Scientist: The target is a 2Fe-2S ferredoxin from Cytophagales, and the binder is an antibody Fv.

Target sequence: MPKITIKNLNNQEVDLYDPNKSVLQHLGEAYIDWMQACGGKGRCTTCAMVVHNGTQYLNVLTAAEEKFKNLGRLNSNQRLACQCVASGDIVISTPEKYQLPHVNYSDN

Starting Fv: VH: QVQLKESGPGLVAPSQSLSITCTVSGLSLTRINVNWVRQPPGKGLEWLGMIFRNGKIAYNSTLKSRLSISKDNSKSQIFLKMNSLQTIDDARYYCVRGDNVNFRLAYWGQGTLVTVSA VL: QAVVTQESALTTSPGETVTLTCRSSTGAIEETHLMNWVQEKPDHLFTGLIGATESRIPGVPARFSGSLIGDKAALTITGAQTEDEAIYFCALGHKGVHVFGGGTKLTVL

Where is the site?

Colleague: On target loops, mainly Tyr31 to Gly39, Arg43 to Thr46, Arg73, and Tyr98 to Asn104. Binder residues carry H: or L: and are numbered sequentially along each chain; unprefixed residues are the target's. Every structure and outcome here is a computed estimate, not a measurement. Each candidate is compared with the reference, the best design so far.

Scientist: What do L:E54R and L:G96R together do to binding?

Colleague: Predicted binding weakens, and the candidate cannot be placed reliably. In the reference, L:Glu54 in CDR-L2 lies against Cys38 and forms a salt bridge with Arg43, while L:Gly96 in CDR-L3 grazes Pro101. Arginine facing Arg43 could be repelled, though either replacement may be responsible.

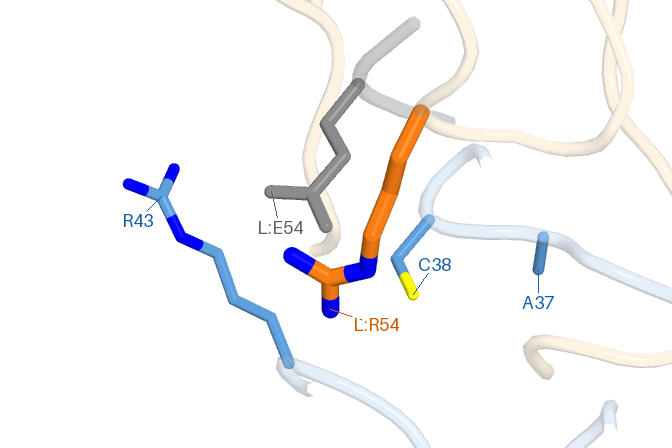
L:E54R near Ala37, Cys38 and Arg43, with the old side chain gray, the new one orange and target residues blue. Each close-up shows one of several predicted models, with close polar atoms joined by dashes; the text counts only contacts that most of the models share.

Scientist: True or false: H:N54A with H:N102E favors binding.

Colleague: False; the pair is predicted to disfavor it, and the pose is uncertain. Alanine cannot make the side-chain hydrogen bond that H:Asn54 in CDR-H2 offers the His102 backbone. H:Asn102 in CDR-H3 skims Asp33, where glutamate might bring like charges together.

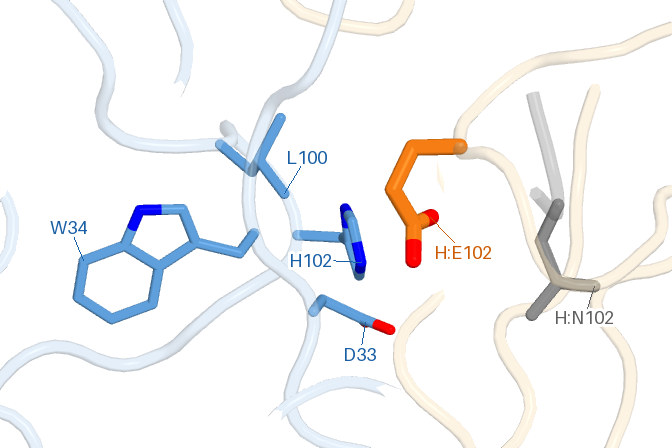
H:N102E near Asp33, Trp34, Leu100 and His102.

Scientist: Would a candidate with H:R31V and H:F52E be preferred?

Colleague: No, the reference is expected to bind better, and no dependable pose emerges. H:Arg31 in CDR-H1 touches and hydrogen-bonds to Tyr31, and H:Phe52 in CDR-H2 rests against His102. Losing the long polar side chain or the ring could each matter.

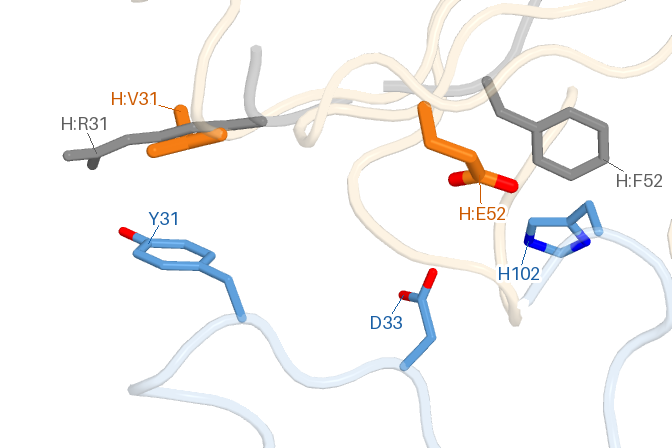
H:F52E and H:R31V near Tyr31, Asp33 and His102.

Scientist: How do L:T32A and L:G96V affect binding?

Colleague: Modelled binding falls, again without a trustworthy pose. L:Thr32 in CDR-L1 sits against Met35 and Tyr98, and alanine offers less surface. Valine may also restrict the loop where glycine was flexible.

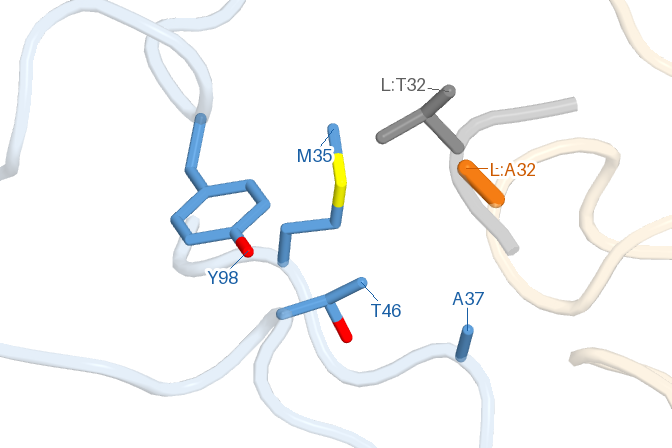
L:T32A near Met35, Ala37, Thr46 and Tyr98.

Scientist: True or false: H:F52W favors binding.

Colleague: True, as predicted, and it becomes the reference. Both rings lie against His102, so that contact alone doesn't explain the gain. CDR-H3 rearranges: H:Asn102 gains hydrogen bonds to the Trp34 and Gln36 backbones, H:Val101 moves from Gln36 to Leu100, and H:Phe103 leaves Leu100 and His102. The benefit may be indirect.

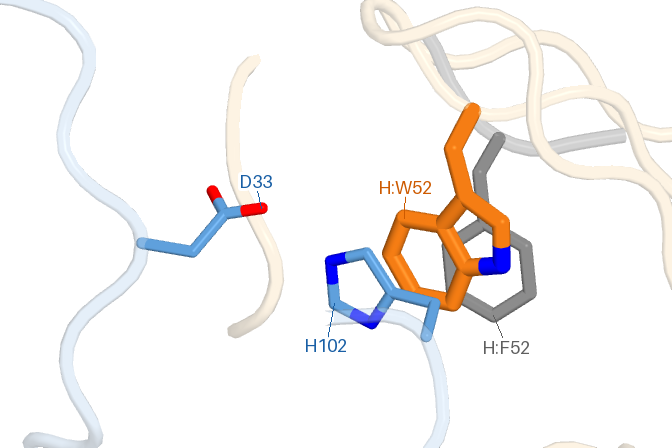
H:F52W near Asp33 and His102.

Scientist: Would L:S55N with L:G96D be preferred?

Colleague: Yes, it is predicted to bind better, and both replacements carry forward. L:Ser55 in CDR-L2 hydrogen-bonds to the Gly39 backbone; asparagine, whose amide both donates and accepts, also reaches the Gln36 and Ala37 backbones. Where glycine only grazed Pro101, L:Asp96 nestles against Pro101 and His102, hydrogen-bonding to the histidine's backbone and side chain. Either could supply the gain.

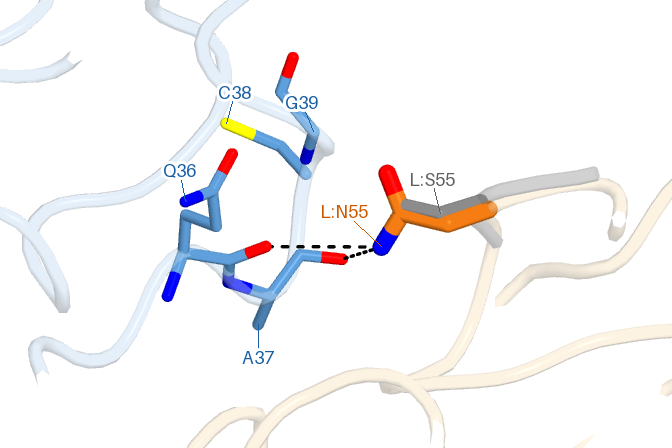
L:S55N near Gln36, Ala37, Cys38 and Gly39.

Scientist: What is the effect of L:T32V with L:D96K?

Colleague: Predicted binding drops sharply. Valine keeps threonine's contacts with Met35 and Tyr98, but lysine loses aspartate's hold on His102 and hardly reaches Pro101. H:Asn54 also loses its bond to His102, although H:Trp52 gains one. I suspect the charge reversal, but it isn't isolated.

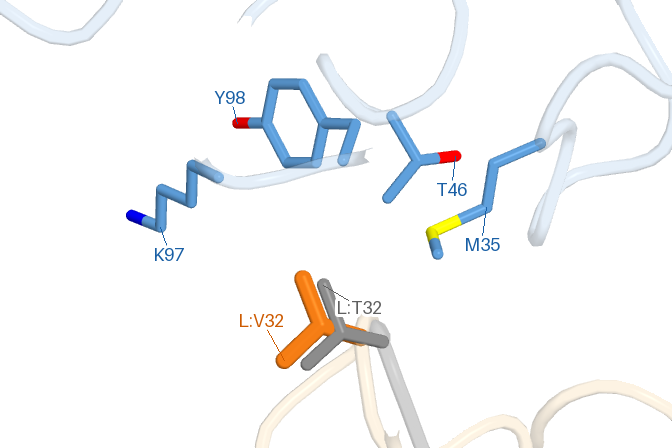
L:T32V near Met35, Thr46, Lys97 and Tyr98.

Scientist: True or false: H:W52F with H:D99E favors binding.

Colleague: False; computed binding is about the same, so the reference stays. Phenylalanine meets His102 as tryptophan does, and neither acid at H:99 in CDR-H3 steadily contacts the target. L:Asn55 loses its Gln36 bond. Either ring seems acceptable here.

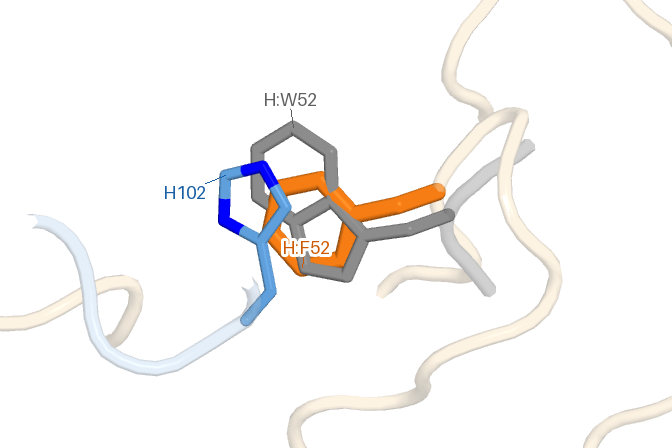
H:W52F beside His102.

Scientist: Would H:N102S be preferred?

Colleague: No, the prediction favors the reference. H:Asn102 bonds to the Trp34 and Gln36 backbones and lies along Met35 and Gln36. Serine keeps only the Gln36 bond, probably because it is too short. L:Asn55 also loses its bond to Gln36, and L:Asp96 its bonds to His102.

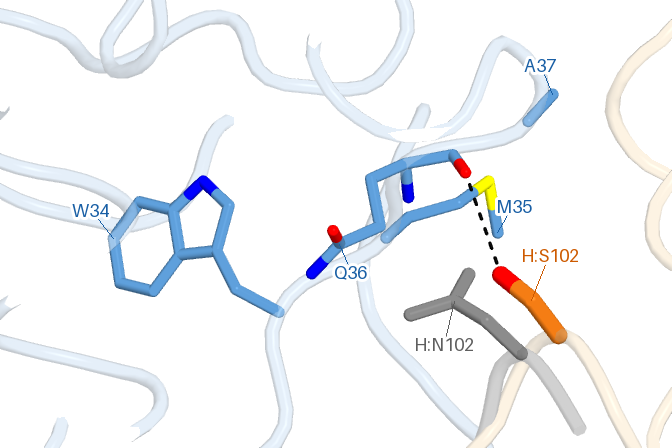
H:N102S near Trp34, Met35, Gln36 and Ala37.

Scientist: What happens with H:R53T and L:E31P?

Colleague: Binding is predicted to weaken greatly. H:Arg53 in CDR-H2 touches Tyr31, bonds to its backbone and pairs with Asp33; threonine makes no lasting contact. Proline keeps L:Glu31's contact with Cys44 but loses Ala37 and the Arg73 salt bridge. L:Asp96 also releases His102. These losses may add up.

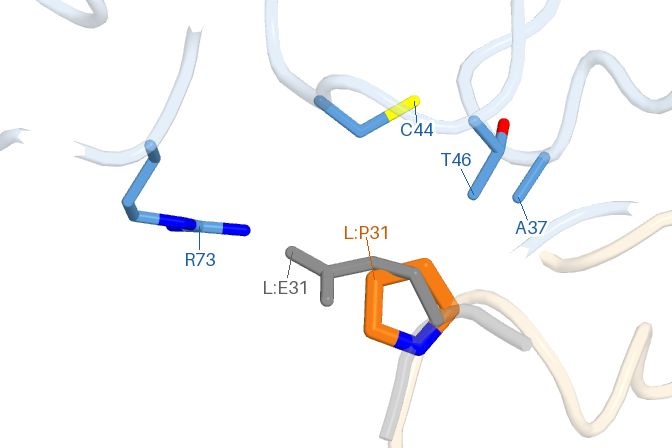
L:E31P near Ala37, Cys44, Thr46 and Arg73.

Scientist: True or false: L:E54Y favors binding.

Colleague: False; the predicted loss is large. Tyrosine leans on Ala37, giving up Cys38 and the Arg43 salt bridge, which a neutral ring cannot make. The L:Asn55 bond to Gln36 and the L:Asp96 bonds to His102 go too, suggesting that the glutamate steadies the wider interface.

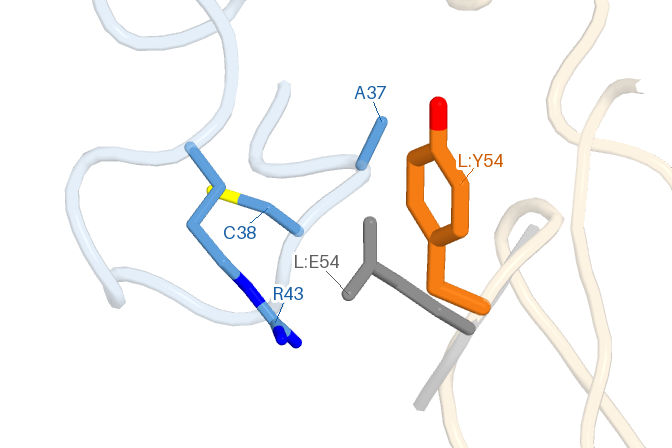
L:E54Y near Ala37, Cys38 and Arg43.

Scientist: Would H:N54R with L:T53I be preferred?

Colleague: No, the reference binds better in the prediction. Arginine gives up H:Asn54's bond to the His102 backbone and merely brushes Tyr31, while neighboring H:Lys56 trades its Asn104 bond for one to the Pro101 backbone. Isoleucine, like threonine, scarcely meets Ala37. That points tentatively to the heavy-chain replacement.

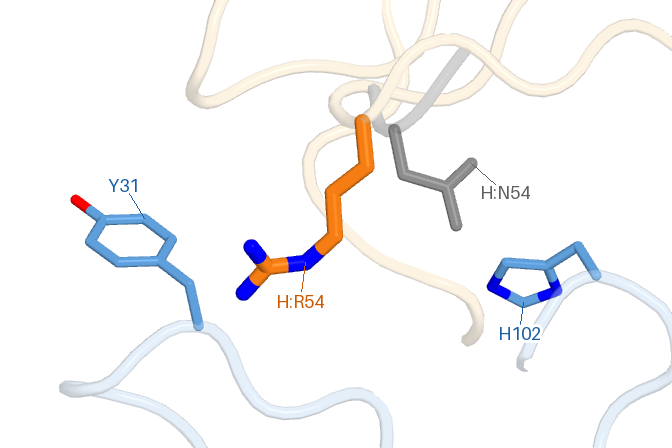
H:N54R near Tyr31 and His102.

Scientist: How do H:N33D and H:W52F change binding?

Colleague: Predicted binding strengthens, making this the reference. H:Asn33 in CDR-H1 has no steady contact, and H:Asp33 sits near the target's Asp33, normally an unfavorable pairing. The ring at H:52 still meets His102. H:Arg53 loses Tyr31 and Asp33, but H:Val101 gains a backbone bond to Asp33 and contact with Met35, and L:Glu54 bonds to Ala37, backbone to backbone. That resettling may outweigh the repulsion; the replacements' own contacts don't explain the gain.

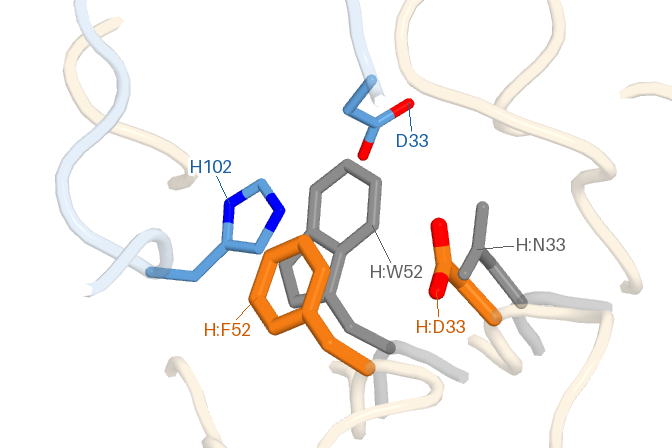
H:W52F and H:N33D near Asp33 and His102.

Scientist: True or false: L:E54D favors binding.

Colleague: False; modelled binding is much weaker. Aspartate keeps Cys38 and the Arg43 salt bridge, but the backbone bond to Ala37 disappears, as do L:Asn55's bond to Ala37 and H:Val101's contact with Met35. Charge is apparently not enough: the shorter side chain may pull the loop out of position.

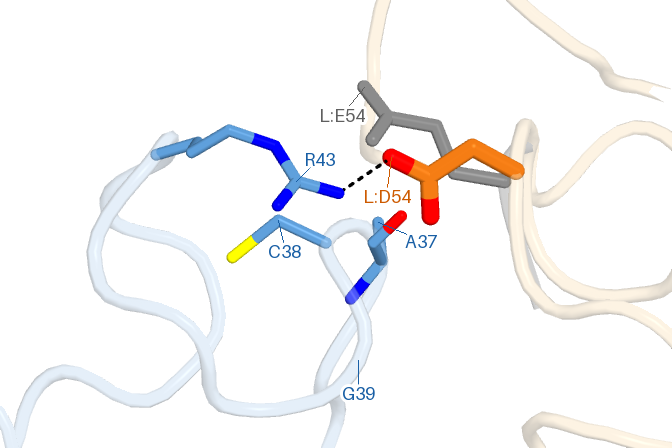
L:E54D near Ala37, Cys38, Gly39 and Arg43.

Scientist: Would H:N102E alone be preferred?

Colleague: No, the reference is expected to bind far better. Glutamate loses asparagine's bonds to Trp34 and Gln36 and only skims Gln36 and Gly39. H:Val101 loses Asp33, Met35 and Leu100, despite new light-chain contacts with Ala37 and Lys41. A longer side chain unable to donate hydrogen bonds probably fits this backbone poorly.

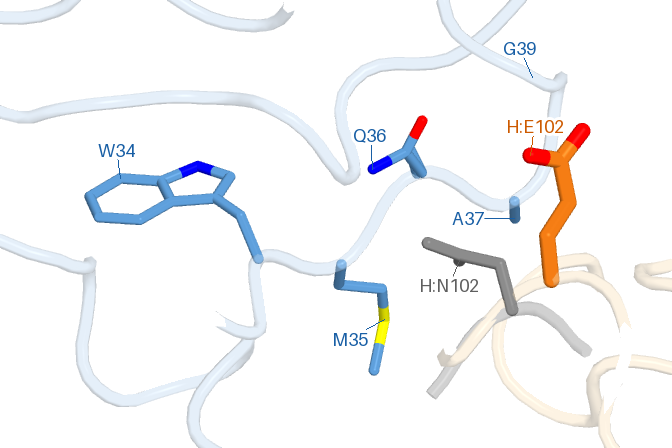
H:N102E near Trp34, Met35, Gln36, Ala37 and Gly39.

Scientist: What does H:N100S do?

Colleague: Predicted binding is essentially unchanged, and the reference stays. Both side chains at this CDR-H3 position only graze Asp33, so there seems little to gain or lose.

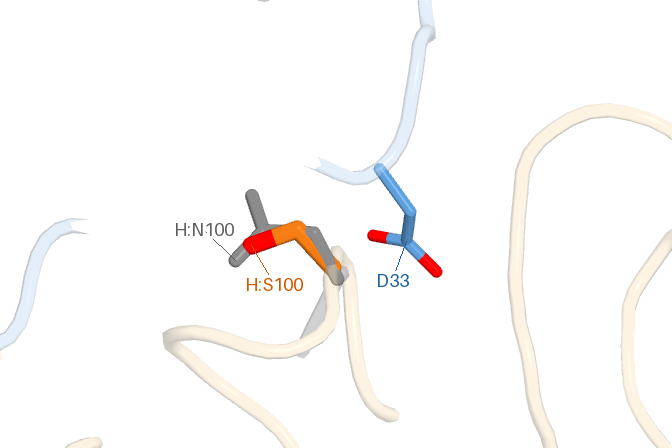
H:N100S beside Asp33.

Scientist: True or false: H:R104T with L:E31F favors binding.

Colleague: False; computed binding declines. Threonine loses H:Arg104's faint contacts with Leu100 and His102. L:Glu31, by now without its Arg73 salt bridge, touches Ala37 and Thr46; phenylalanine touches Ala37 and Cys44. H:Arg53 regains Asp33, while H:Val101 loses Met35. These mixed changes give no clear cause.

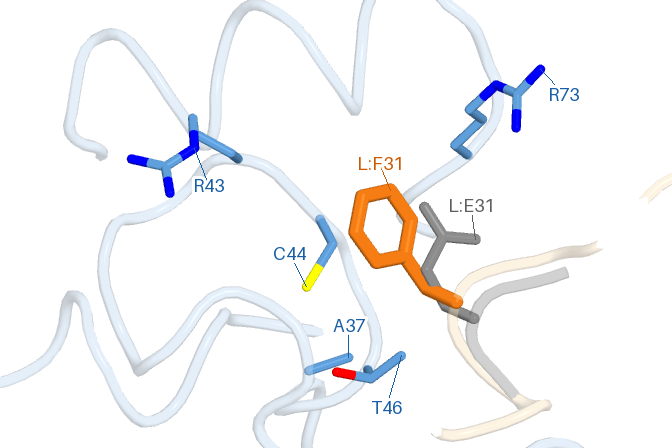
L:E31F near Ala37, Arg43, Cys44, Thr46 and Arg73.

Scientist: Which design is best overall?

Colleague: The one carrying H:N33D, L:S55N and L:G96D, with H:Phe52 restored. Its modelled interface is confident, and it is predicted to bind far better than the start.

Final Fv: VH: QVQLKESGPGLVAPSQSLSITCTVSGLSLTRIDVNWVRQPPGKGLEWLGMIFRNGKIAYNSTLKSRLSISKDNSKSQIFLKMNSLQTIDDARYYCVRGDNVNFRLAYWGQGTLVTVSA VL: QAVVTQESALTTSPGETVTLTCRSSTGAIEETHLMNWVQEKPDHLFTGLIGATENRIPGVPARFSGSLIGDKAALTITGAQTEDEAIYFCALGHKDVHVFGGGTKLTVL

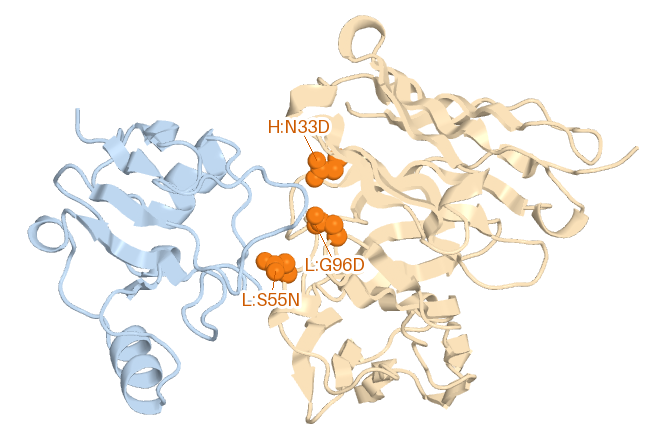
The final complex, with the target pale blue, the binder pale orange and side chains that differ from the start as orange spheres.

Scientist: So what does this target want from a binder?

Colleague: The predictions favor polar side chains of the right length along the exposed backbone from Trp34 to Ala37, with a salt bridge to Arg43. Single replacements make the clearest case for asparagine at H:102 and glutamate at L:54. Paired replacements suggest asparagine at L:55 and, around His102, aspartate at L:96, asparagine at H:54 and an aromatic ring at H:52. H:Val101 adds nonpolar contact with Met35 and Leu100. H:Asp33 belongs to the best design, though its role is unexplained, and H:100 tolerates serine.

The predictions disfavor serine or glutamate at H:102, aspartate or tyrosine at L:54 and, less certainly, positive charge at L:54 or L:96. Even a replacement that keeps the charge can cost the backbone bonds around it.